# An antibody against a winged helix-turn-helix protein

The surface we are looking at ran from the end of a helix across neighbouring loops and strands, with exposed hydrophobic side chains bordered by charged ones. It belonged to a winged helix-turn-helix domain-containing protein from Lactococcus, and the binder covering it was an antibody Fv.

Target sequence: MIKRGDEMPKISQSERILQFIKEKGSITRLQAANEIGAFELSARIVELEREGYLFLKEPIKVKNRYGDTVRVVRYSLFGE

Starting antibody: VH: EVQLVQSGAEVKKPGESLKISCKGSGYTVIKHGIGWVRQMPGKGLEWMGIIALILLLPRYSPSFQGQVTISADKSITTAYLQWSSLKASDTAMYYCARKMRLDGFGLDHWGQGTLVTVSS VL: DIVMTQTPLSSPVTLGQPASISCRSSQSLLSVDGINRLYWLQQRPGQPPRLLIYEASNRFSGVPDRFSGSGAGTDFTLKISRVEAEDVGVYYCMQGLTPPVTFGGGTKVEIK

Modelled complex:
Amino acid sequence: MIKRGDEMPKISQSERILQFIKEKGSITRLQAANEIGAFELSARIVELEREGYLFLKEPIKVKNRYGDTVRVVRYSLFGE
Amino acid sequence: EVQLVQSGAEVKKPGESLKISCKGSGYTVIKHGIGWVRQMPGKGLEWMGIIALILLLPRYSPSFQGQVTISADKSITTAYLQWSSLKASDTAMYYCARKMRLDGFGLDHWGQGTLVTVSS
Amino acid sequence: DIVMTQTPLSSPVTLGQPASISCRSSQSLLSVDGINRLYWLQQRPGQPPRLLIYEASNRFSGVPDRFSGSGAGTDFTLKISRVEAEDVGVYYCMQGLTPPVTFGGGTKVEIK
């Protein structure tokens, strides 16, 4: 008989975003959607800021899938 | 009521170590960063750095990188500023200040200051 | 680093008259969220700094309404509509957009 308490806890989108930034250095909205399935990155960043995390928010230019240059925000953790 | 209470004034000699403290109360301390600001006698304000208590990870102004250590003990809601070897030029008033919640690096509440005097 | 330039350096003012302090930044202080990260501090003689205005125009809790802030981008102004004796001190602008946080050189307000 398998115990119910053996299930692994789910990792929240906010935890996945922090892990992604730790591994890749920064995150954008497109990366959050494609790599994590998080479609509201700015809302997740606000939630993390409420908990005390500090971010650098950097406007950058990237190409969309049509080759057009668009402006997005790149988020990185403030600290080392 | 939000309070930042700093440790008392210090009189030191060049080459001595020092660790001063800033204890926060009256708010959820882990949700705010604590910054340190120097004011040399008769001069303006200089931001030294900040620590986010949730990560315990400091960030320094380039002018102070390697000159001081910023740390915290979140179990007692206290941030620290530390020198391994004081110089006479470290004579100043040192303030801690609470980073406003959410985005930006505004400083909304300030400690009373710690006067550090370093002389032969 | 963002350079903050205050004028005037000294503002002697007749009691009950207005005072105006200018702050200019070397870069726009407008955040990606559309908020100007400019702050005004007051330092009375012998006291720690005190927040007056946050995000260019918002009075902090307990700050009298004779203090007002305005401006955007690179140009900001602090106004005191009717200077009182307790308003004597040094006023600093501060940018909180990007570290290192930087301050203006200060403006001394005094009664003449």

Every structure here, like every gain, loss or unchanged result, was computed rather than measured. H: and L: mark the antibody's heavy and light chains, and unprefixed residues belong to the target. Numbering is sequential along each chain. Each trial was compared with the parent sequence, the best design up to that point.

## Trial 1: L:p.Pro99Thr

We begin in CDR-L3, where L:Pro99 rested against Phe78. Threonine ranked worse and was set aside. No reliable binding pose emerged, but proline's ring may have supplied both packing and loop rigidity.

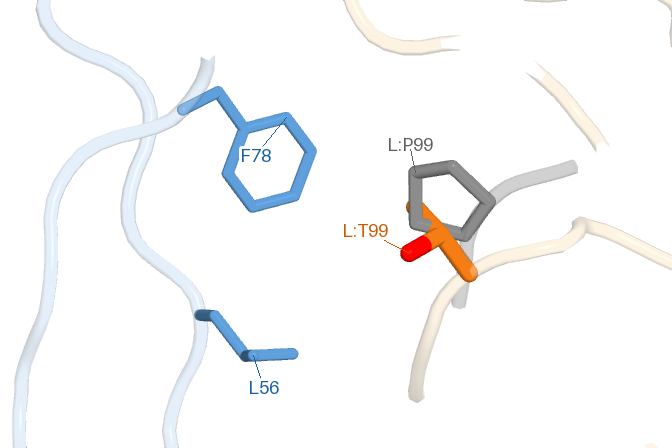
L:p.Pro99Thr near Leu56 and Phe78, with the old side chain gray, the new one orange and target residues blue. Dashes in these pictures mark polar contacts in a single prediction; the discussion ignores those that don't recur across predictions.

## Trial 2: L:p.Asp33Glu

In CDR-L1, L:Asp33 formed a salt bridge with Lys57. The longer glutamate ranked about the same, so aspartate stayed. The bridge survived, suggesting that charge mattered more than length, although H:Leu102 stopped packing against Glu49, and H:Asp103 against Lys57.

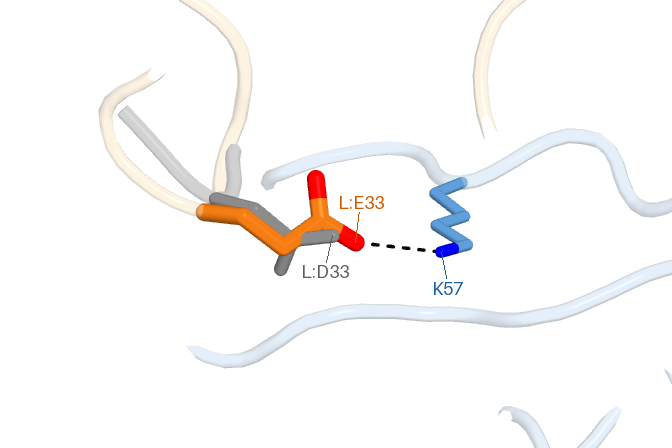
L:p.Asp33Glu beside Lys57.

## Trial 3: H:p.Asp103Tyr

H:Asp103, in CDR-H3, made a salt bridge with Lys57 while lying near the similarly charged Glu49. Tyrosine was expected to reduce affinity sharply and was rejected. The pose was uncertain; perhaps the ring was too bulky for this polar spot.

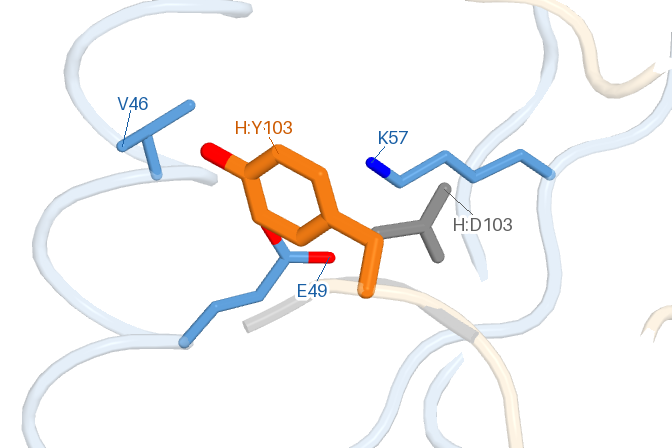
H:p.Asp103Tyr overlaid on the parent's pose, with Val46, Glu49 and Lys57.

## Trial 4: H:p.Ile30Phe and H:p.Phe105Asn

H:Ile30 only grazed Glu51 and Gly52, whereas H:Phe105 packed against Phe78. This pair ranked far worse, gave no dependable pose and was dropped. Losing aromatic packing was a plausible cause, though neither mutation was tested alone.

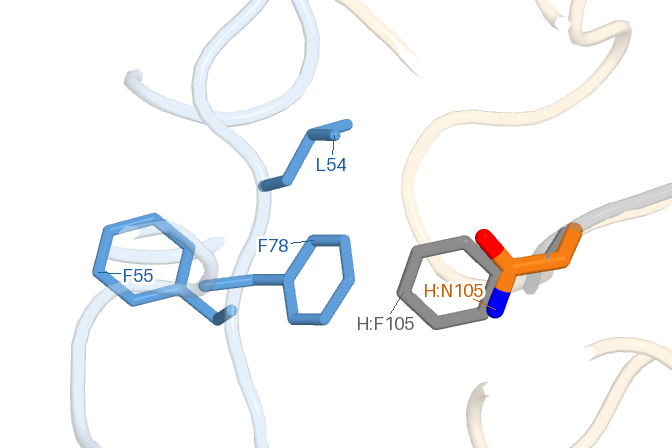
H:p.Phe105Asn overlaid on the parent's pose, with Leu54, Phe55 and Phe78.

## Trial 5: H:p.Phe105Trp and L:p.Val32Met

Here both side chains grew: H:Phe105, against Phe78, and L:Val32, against Lys57, Pro59 and Val73. The variant ranked worse, leaving the parent sequence in place. Its contacts could not be trusted, but either replacement might have crowded the interface.

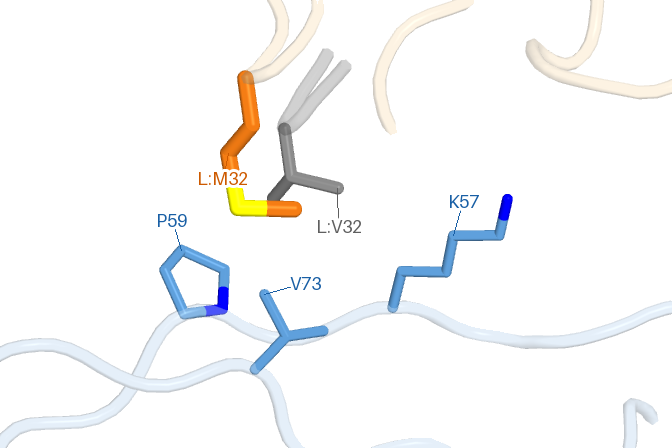
L:p.Val32Met among Lys57, Pro59 and Val73.

## Trial 6: H:p.Lys31Trp and H:p.Ile50Val

H:Lys31 of CDR-H1 lay against Glu51, and H:Ile50 of CDR-H2 touched Leu54 and Phe78. Together, the mutations were expected to reduce affinity greatly, and neither was kept. With no convincing pose, we can only suspect the lost positive charge, the added bulk or thinner hydrophobic packing.

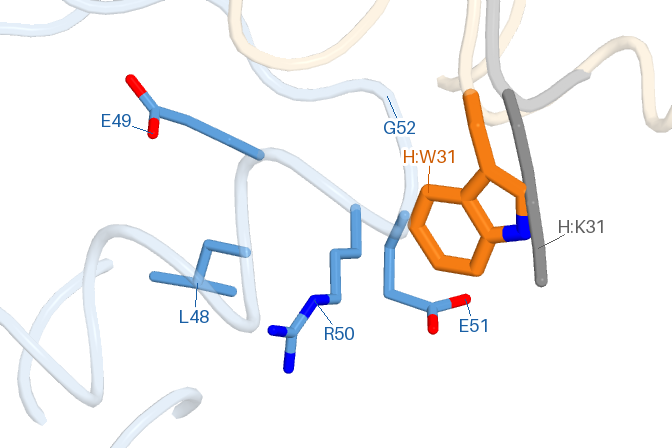
H:p.Lys31Trp overlaid on the parent's pose, with the target from Leu48 to Gly52.

## Trial 7: H:p.Lys31Leu and H:p.Leu102Tyr

This trial combined leucine at H:Lys31, Glu51's neighbour, with tyrosine at H:Leu102, which leaned on Glu49 and Arg50. It ranked far worse and was discarded. The antibody could not be placed reliably; removing a charge or pressing a ring against the helix might have been responsible.

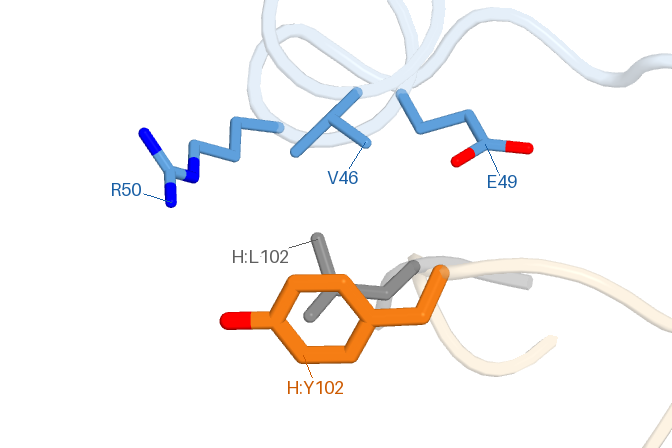
H:p.Leu102Tyr near Val46, Glu49 and Arg50.

## Trial 8: H:p.Lys99Trp and H:p.Leu102Tyr

Within CDR-H3, aromatics replaced H:Lys99, which touched Leu54, and H:Leu102, which touched Glu49 and Arg50. A large reduction in affinity was expected, so the parent sequence stood. No firm pose emerged. The tyrosine, shared with trial 7, was a suspect but was never isolated.

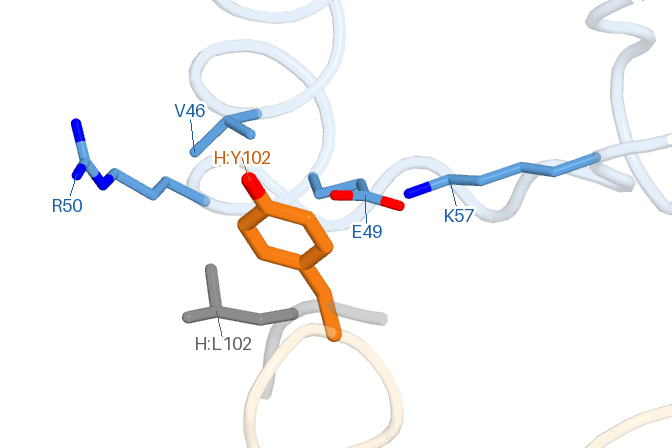
H:p.Leu102Tyr overlaid on the parent's pose, with Val46, Glu49, Arg50 and Lys57.

## Trial 9: H:p.Ile54His

In CDR-H2, H:Ile54 lay across Glu51, Gly52 and Tyr53. Histidine ranked worse and was not retained. Its placement was unclear, but a polar ring may have fitted this turn less well than an aliphatic side chain.

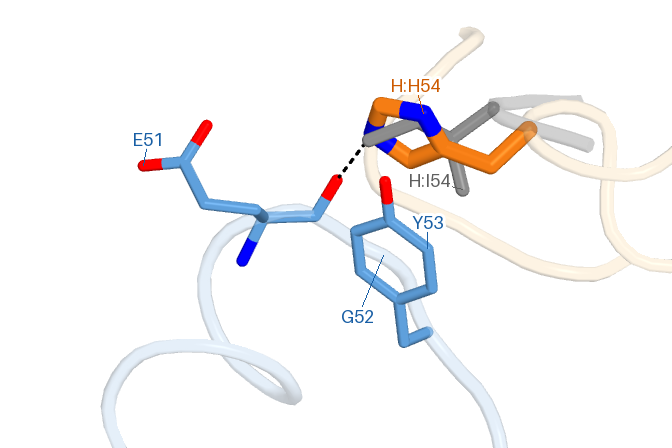
H:p.Ile54His beside Glu51, Gly52 and Tyr53.

## Trial 10: H:p.Ile50Val and H:p.Lys99Met

H:Ile50 and H:Lys99 both met Leu54, and the isoleucine also reached Phe78. Their joint replacement was expected to reduce affinity and went no further. Either mutation could have disturbed packing around Leu54, though no trustworthy pose showed how.

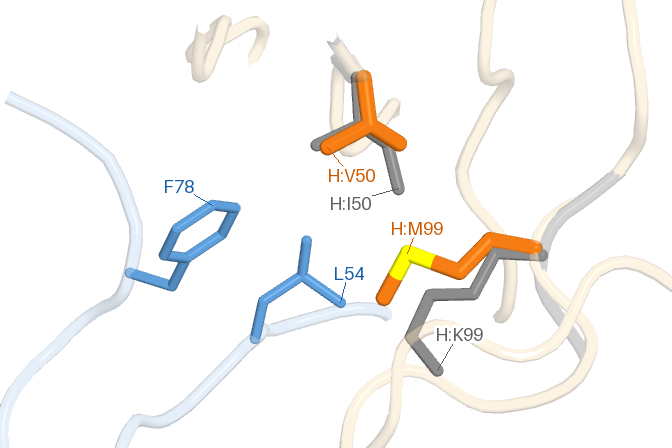
H:p.Ile50Val and H:p.Lys99Met overlaid on the parent's pose, with Leu54 and Phe78.

## Trial 11: L:p.Pro99Tyr

What about an aromatic ring where L:Pro99 met Phe78? Tyrosine ranked worse, and proline remained. The pose was again unresolved, but setbacks with both threonine and tyrosine suggested that proline's particular shape mattered.

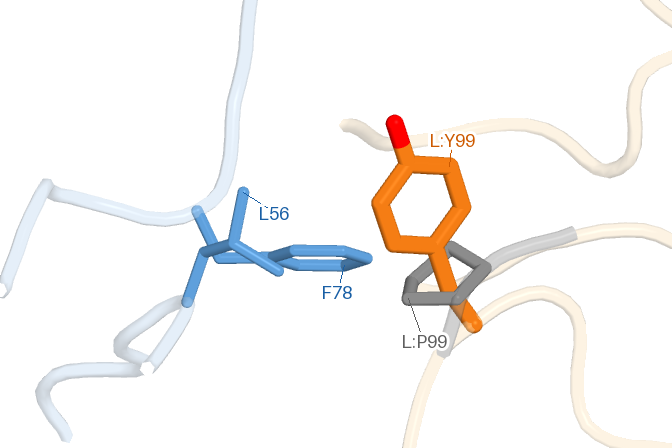
L:p.Pro99Tyr near Leu56 and Phe78.

## Trial 12: H:p.Leu55Asn

H:Leu55, in CDR-H2, packed against Tyr53. Asparagine ranked better, and this variant became the parent sequence.

H:Asn55 still touched Tyr53. Nearby, H:Pro58 gained a backbone-to-backbone hydrogen bond with Gly79, and H:Leu57 traded Glu80 for Phe78, while H:Leu102 lost contact with Glu49 and Arg50. A small polar residue may have let CDR-H2 settle more closely against the target's C-terminal loop.

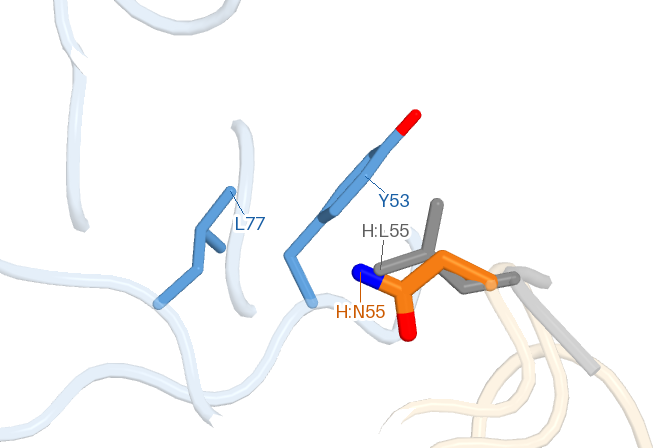
H:p.Leu55Asn near Tyr53 and Leu77.

## Trial 13: H:p.Ile54Leu and L:p.Thr98Ser

H:Ile54 covered Glu51, Gly52 and Tyr53, while L:Thr98 merely brushed Leu56. These conservative mutations left the ranking essentially unchanged and were not adopted.

H:Leu54 covered the same turn, consistent with an aliphatic preference, and L:Ser98 made no lasting contact. H:Leu102 regained Glu49 and Arg50, and H:Asp103 packed against Lys57, but H:Lys31 lost Glu51, perhaps offsetting those gains.

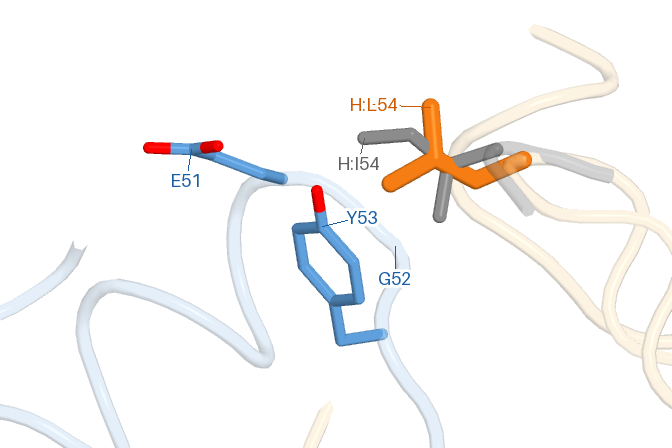
H:p.Ile54Leu beside Glu51, Gly52 and Tyr53.

## Trial 14: H:p.Arg59Ile

In the parent sequence, H:Arg59 lay along Leu56 and Phe78. Isoleucine ranked about level, so arginine stayed. H:Ile59 touched Leu54 and Phe78, but H:Ile50, H:Phe105 and L:Pro99 all lost Phe78. Packing seemed to have been redistributed without net benefit.

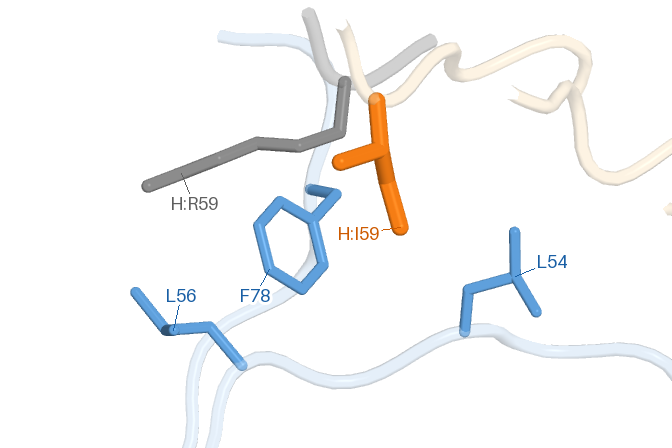
H:p.Arg59Ile among Leu54, Leu56 and Phe78.

## Trial 15: H:p.Pro58Thr

H:Pro58 held Gly79 through a hydrogen bond between their backbones. Threonine was expected to enhance affinity and joined the parent sequence. The bond persisted, while L:Val32 picked up Val73 and L:Pro99 picked up Leu56. Releasing proline's constraint may have helped the whole Fv settle, since the local contact did not explain the gain.

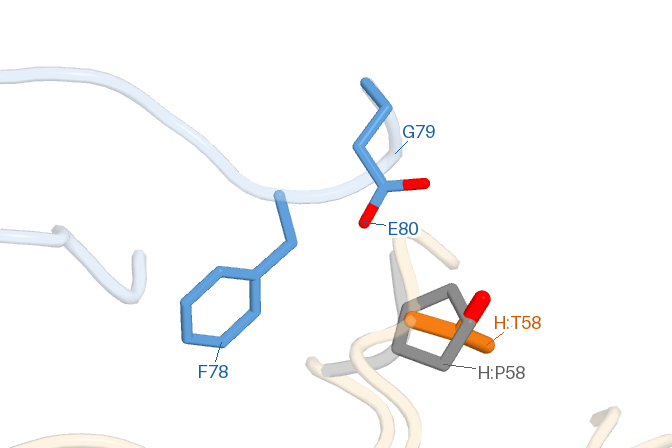
H:p.Pro58Thr beside Phe78, Gly79 and Glu80.

## Trial 16: H:p.Asp103Ser

By now, H:Asp103 had no persistent contact with the target. Serine made no appreciable difference to the ranking, and the parent sequence was unchanged. It found no stable partner either, which probably explained the neutral result.

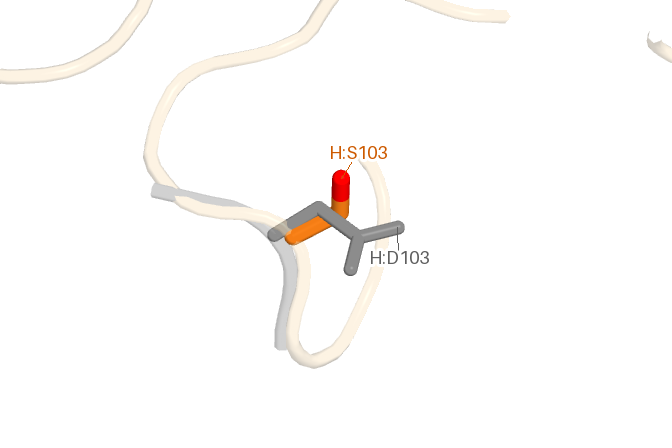
H:p.Asp103Ser, with no target residue close enough to draw.

## Trial 17: H:p.Asp103Ser and L:p.Arg37Gln

The same serine now came with glutamine in CDR-L1. Neither H:Asp103 nor L:Arg37 had steadily touched the target. The pair ranked better, and both mutations were carried forward.

H:Ser103 formed a hydrogen bond with Glu49. L:Gln37 made no stable target contact, yet Lys57 regained its packing with L:Val32 and its salt bridge with L:Asp33. Because serine alone had been neutral, glutamine mattered, either independently or together with it. Removing arginine's positive charge may have made this region more welcoming to Lys57.

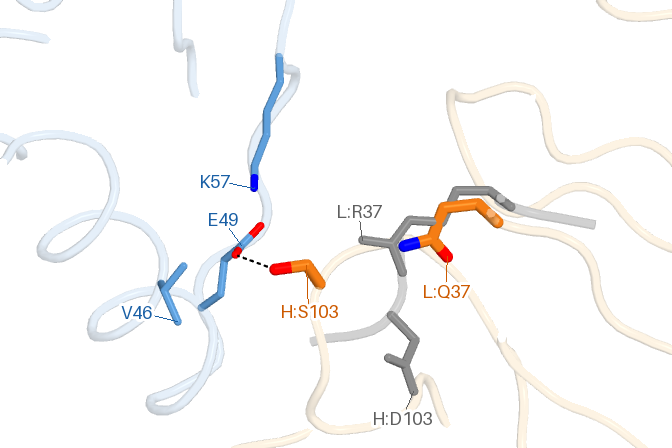
H:p.Asp103Ser and L:p.Arg37Gln with Val46, Glu49 and Lys57.

## Trial 18: H:p.Asn55Asp

H:Asn55 rested on Tyr53, and aspartate offered a similar shape with a negative charge. The two ranked about equally, so asparagine was kept. H:Asp55 still met Tyr53, and H:Leu57 added contact with Gly79. This position apparently accepted a small polar residue with or without charge.

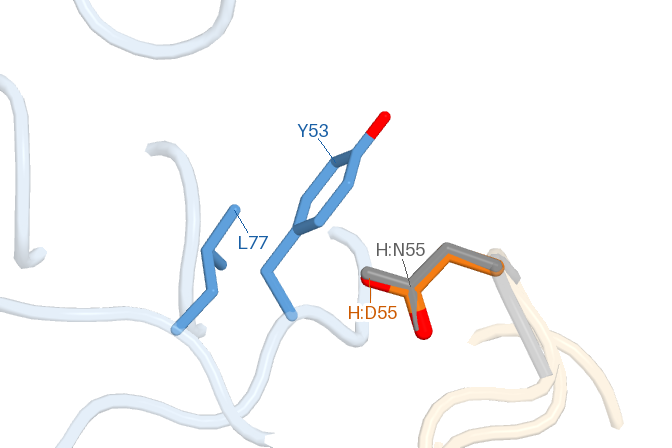
H:p.Asn55Asp near Tyr53 and Leu77.

## What the predictions favored

The best design came from trial 17 and carried H:p.Leu55Asn, H:p.Pro58Thr, H:p.Asp103Ser and L:p.Arg37Gln. It ranked far better than the start, and its interface was predicted with confidence.

Final antibody: VH: EVQLVQSGAEVKKPGESLKISCKGSGYTVIKHGIGWVRQMPGKGLEWMGIIALINLLTRYSPSFQGQVTISADKSITTAYLQWSSLKASDTAMYYCARKMRLSGFGLDHWGQGTLVTVSS VL: DIVMTQTPLSSPVTLGQPASISCRSSQSLLSVDGINQLYWLQQRPGQPPRLLIYEASNRFSGVPDRFSGSGAGTDFTLKISRVEAEDVGVYYCMQGLTPPVTFGGGTKVEIK

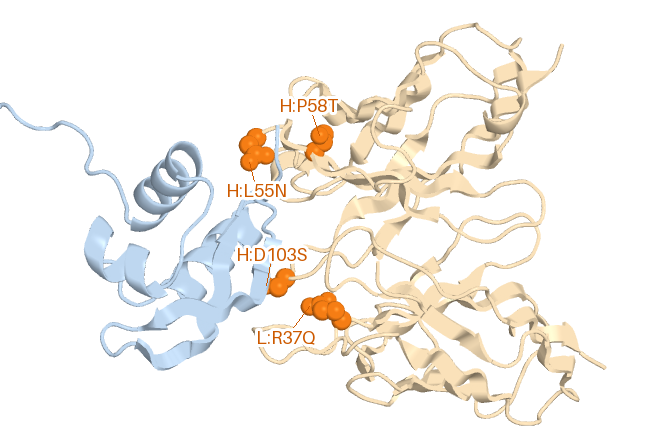
The final complex, with the target pale blue, the antibody pale orange and side chains differing from the start as orange spheres.

The predictions favored close packing around Leu54 and Phe78. H:Ile50 and H:Phe105 reached both; H:Ala52 and H:Lys99 met Leu54; and H:Leu57, H:Arg59 and L:Pro99 met Phe78. Beside this core, they favored an aliphatic residue at H:54, a small polar one at H:55, and threonine over proline at H:58.

Around the edge, the preferred design offered complementary polar partners: H:Lys31 for Glu51, H:Arg101 for the backbone of Arg50, H:Ser103 for Glu49, and an acid at L:33 for Lys57. L:Val32 packed alongside, and glutamine was preferred to arginine at L:37 in the presence of H:Ser103.

The predictions argued against tyrosine at H:103, histidine at H:54, and threonine or tyrosine in place of L:Pro99. More tentatively, because those mutations came in pairs, they discouraged adding bulky aromatics to CDR-H1 or CDR-H3 and thinning the hydrophobic packing around Leu54 and Phe78.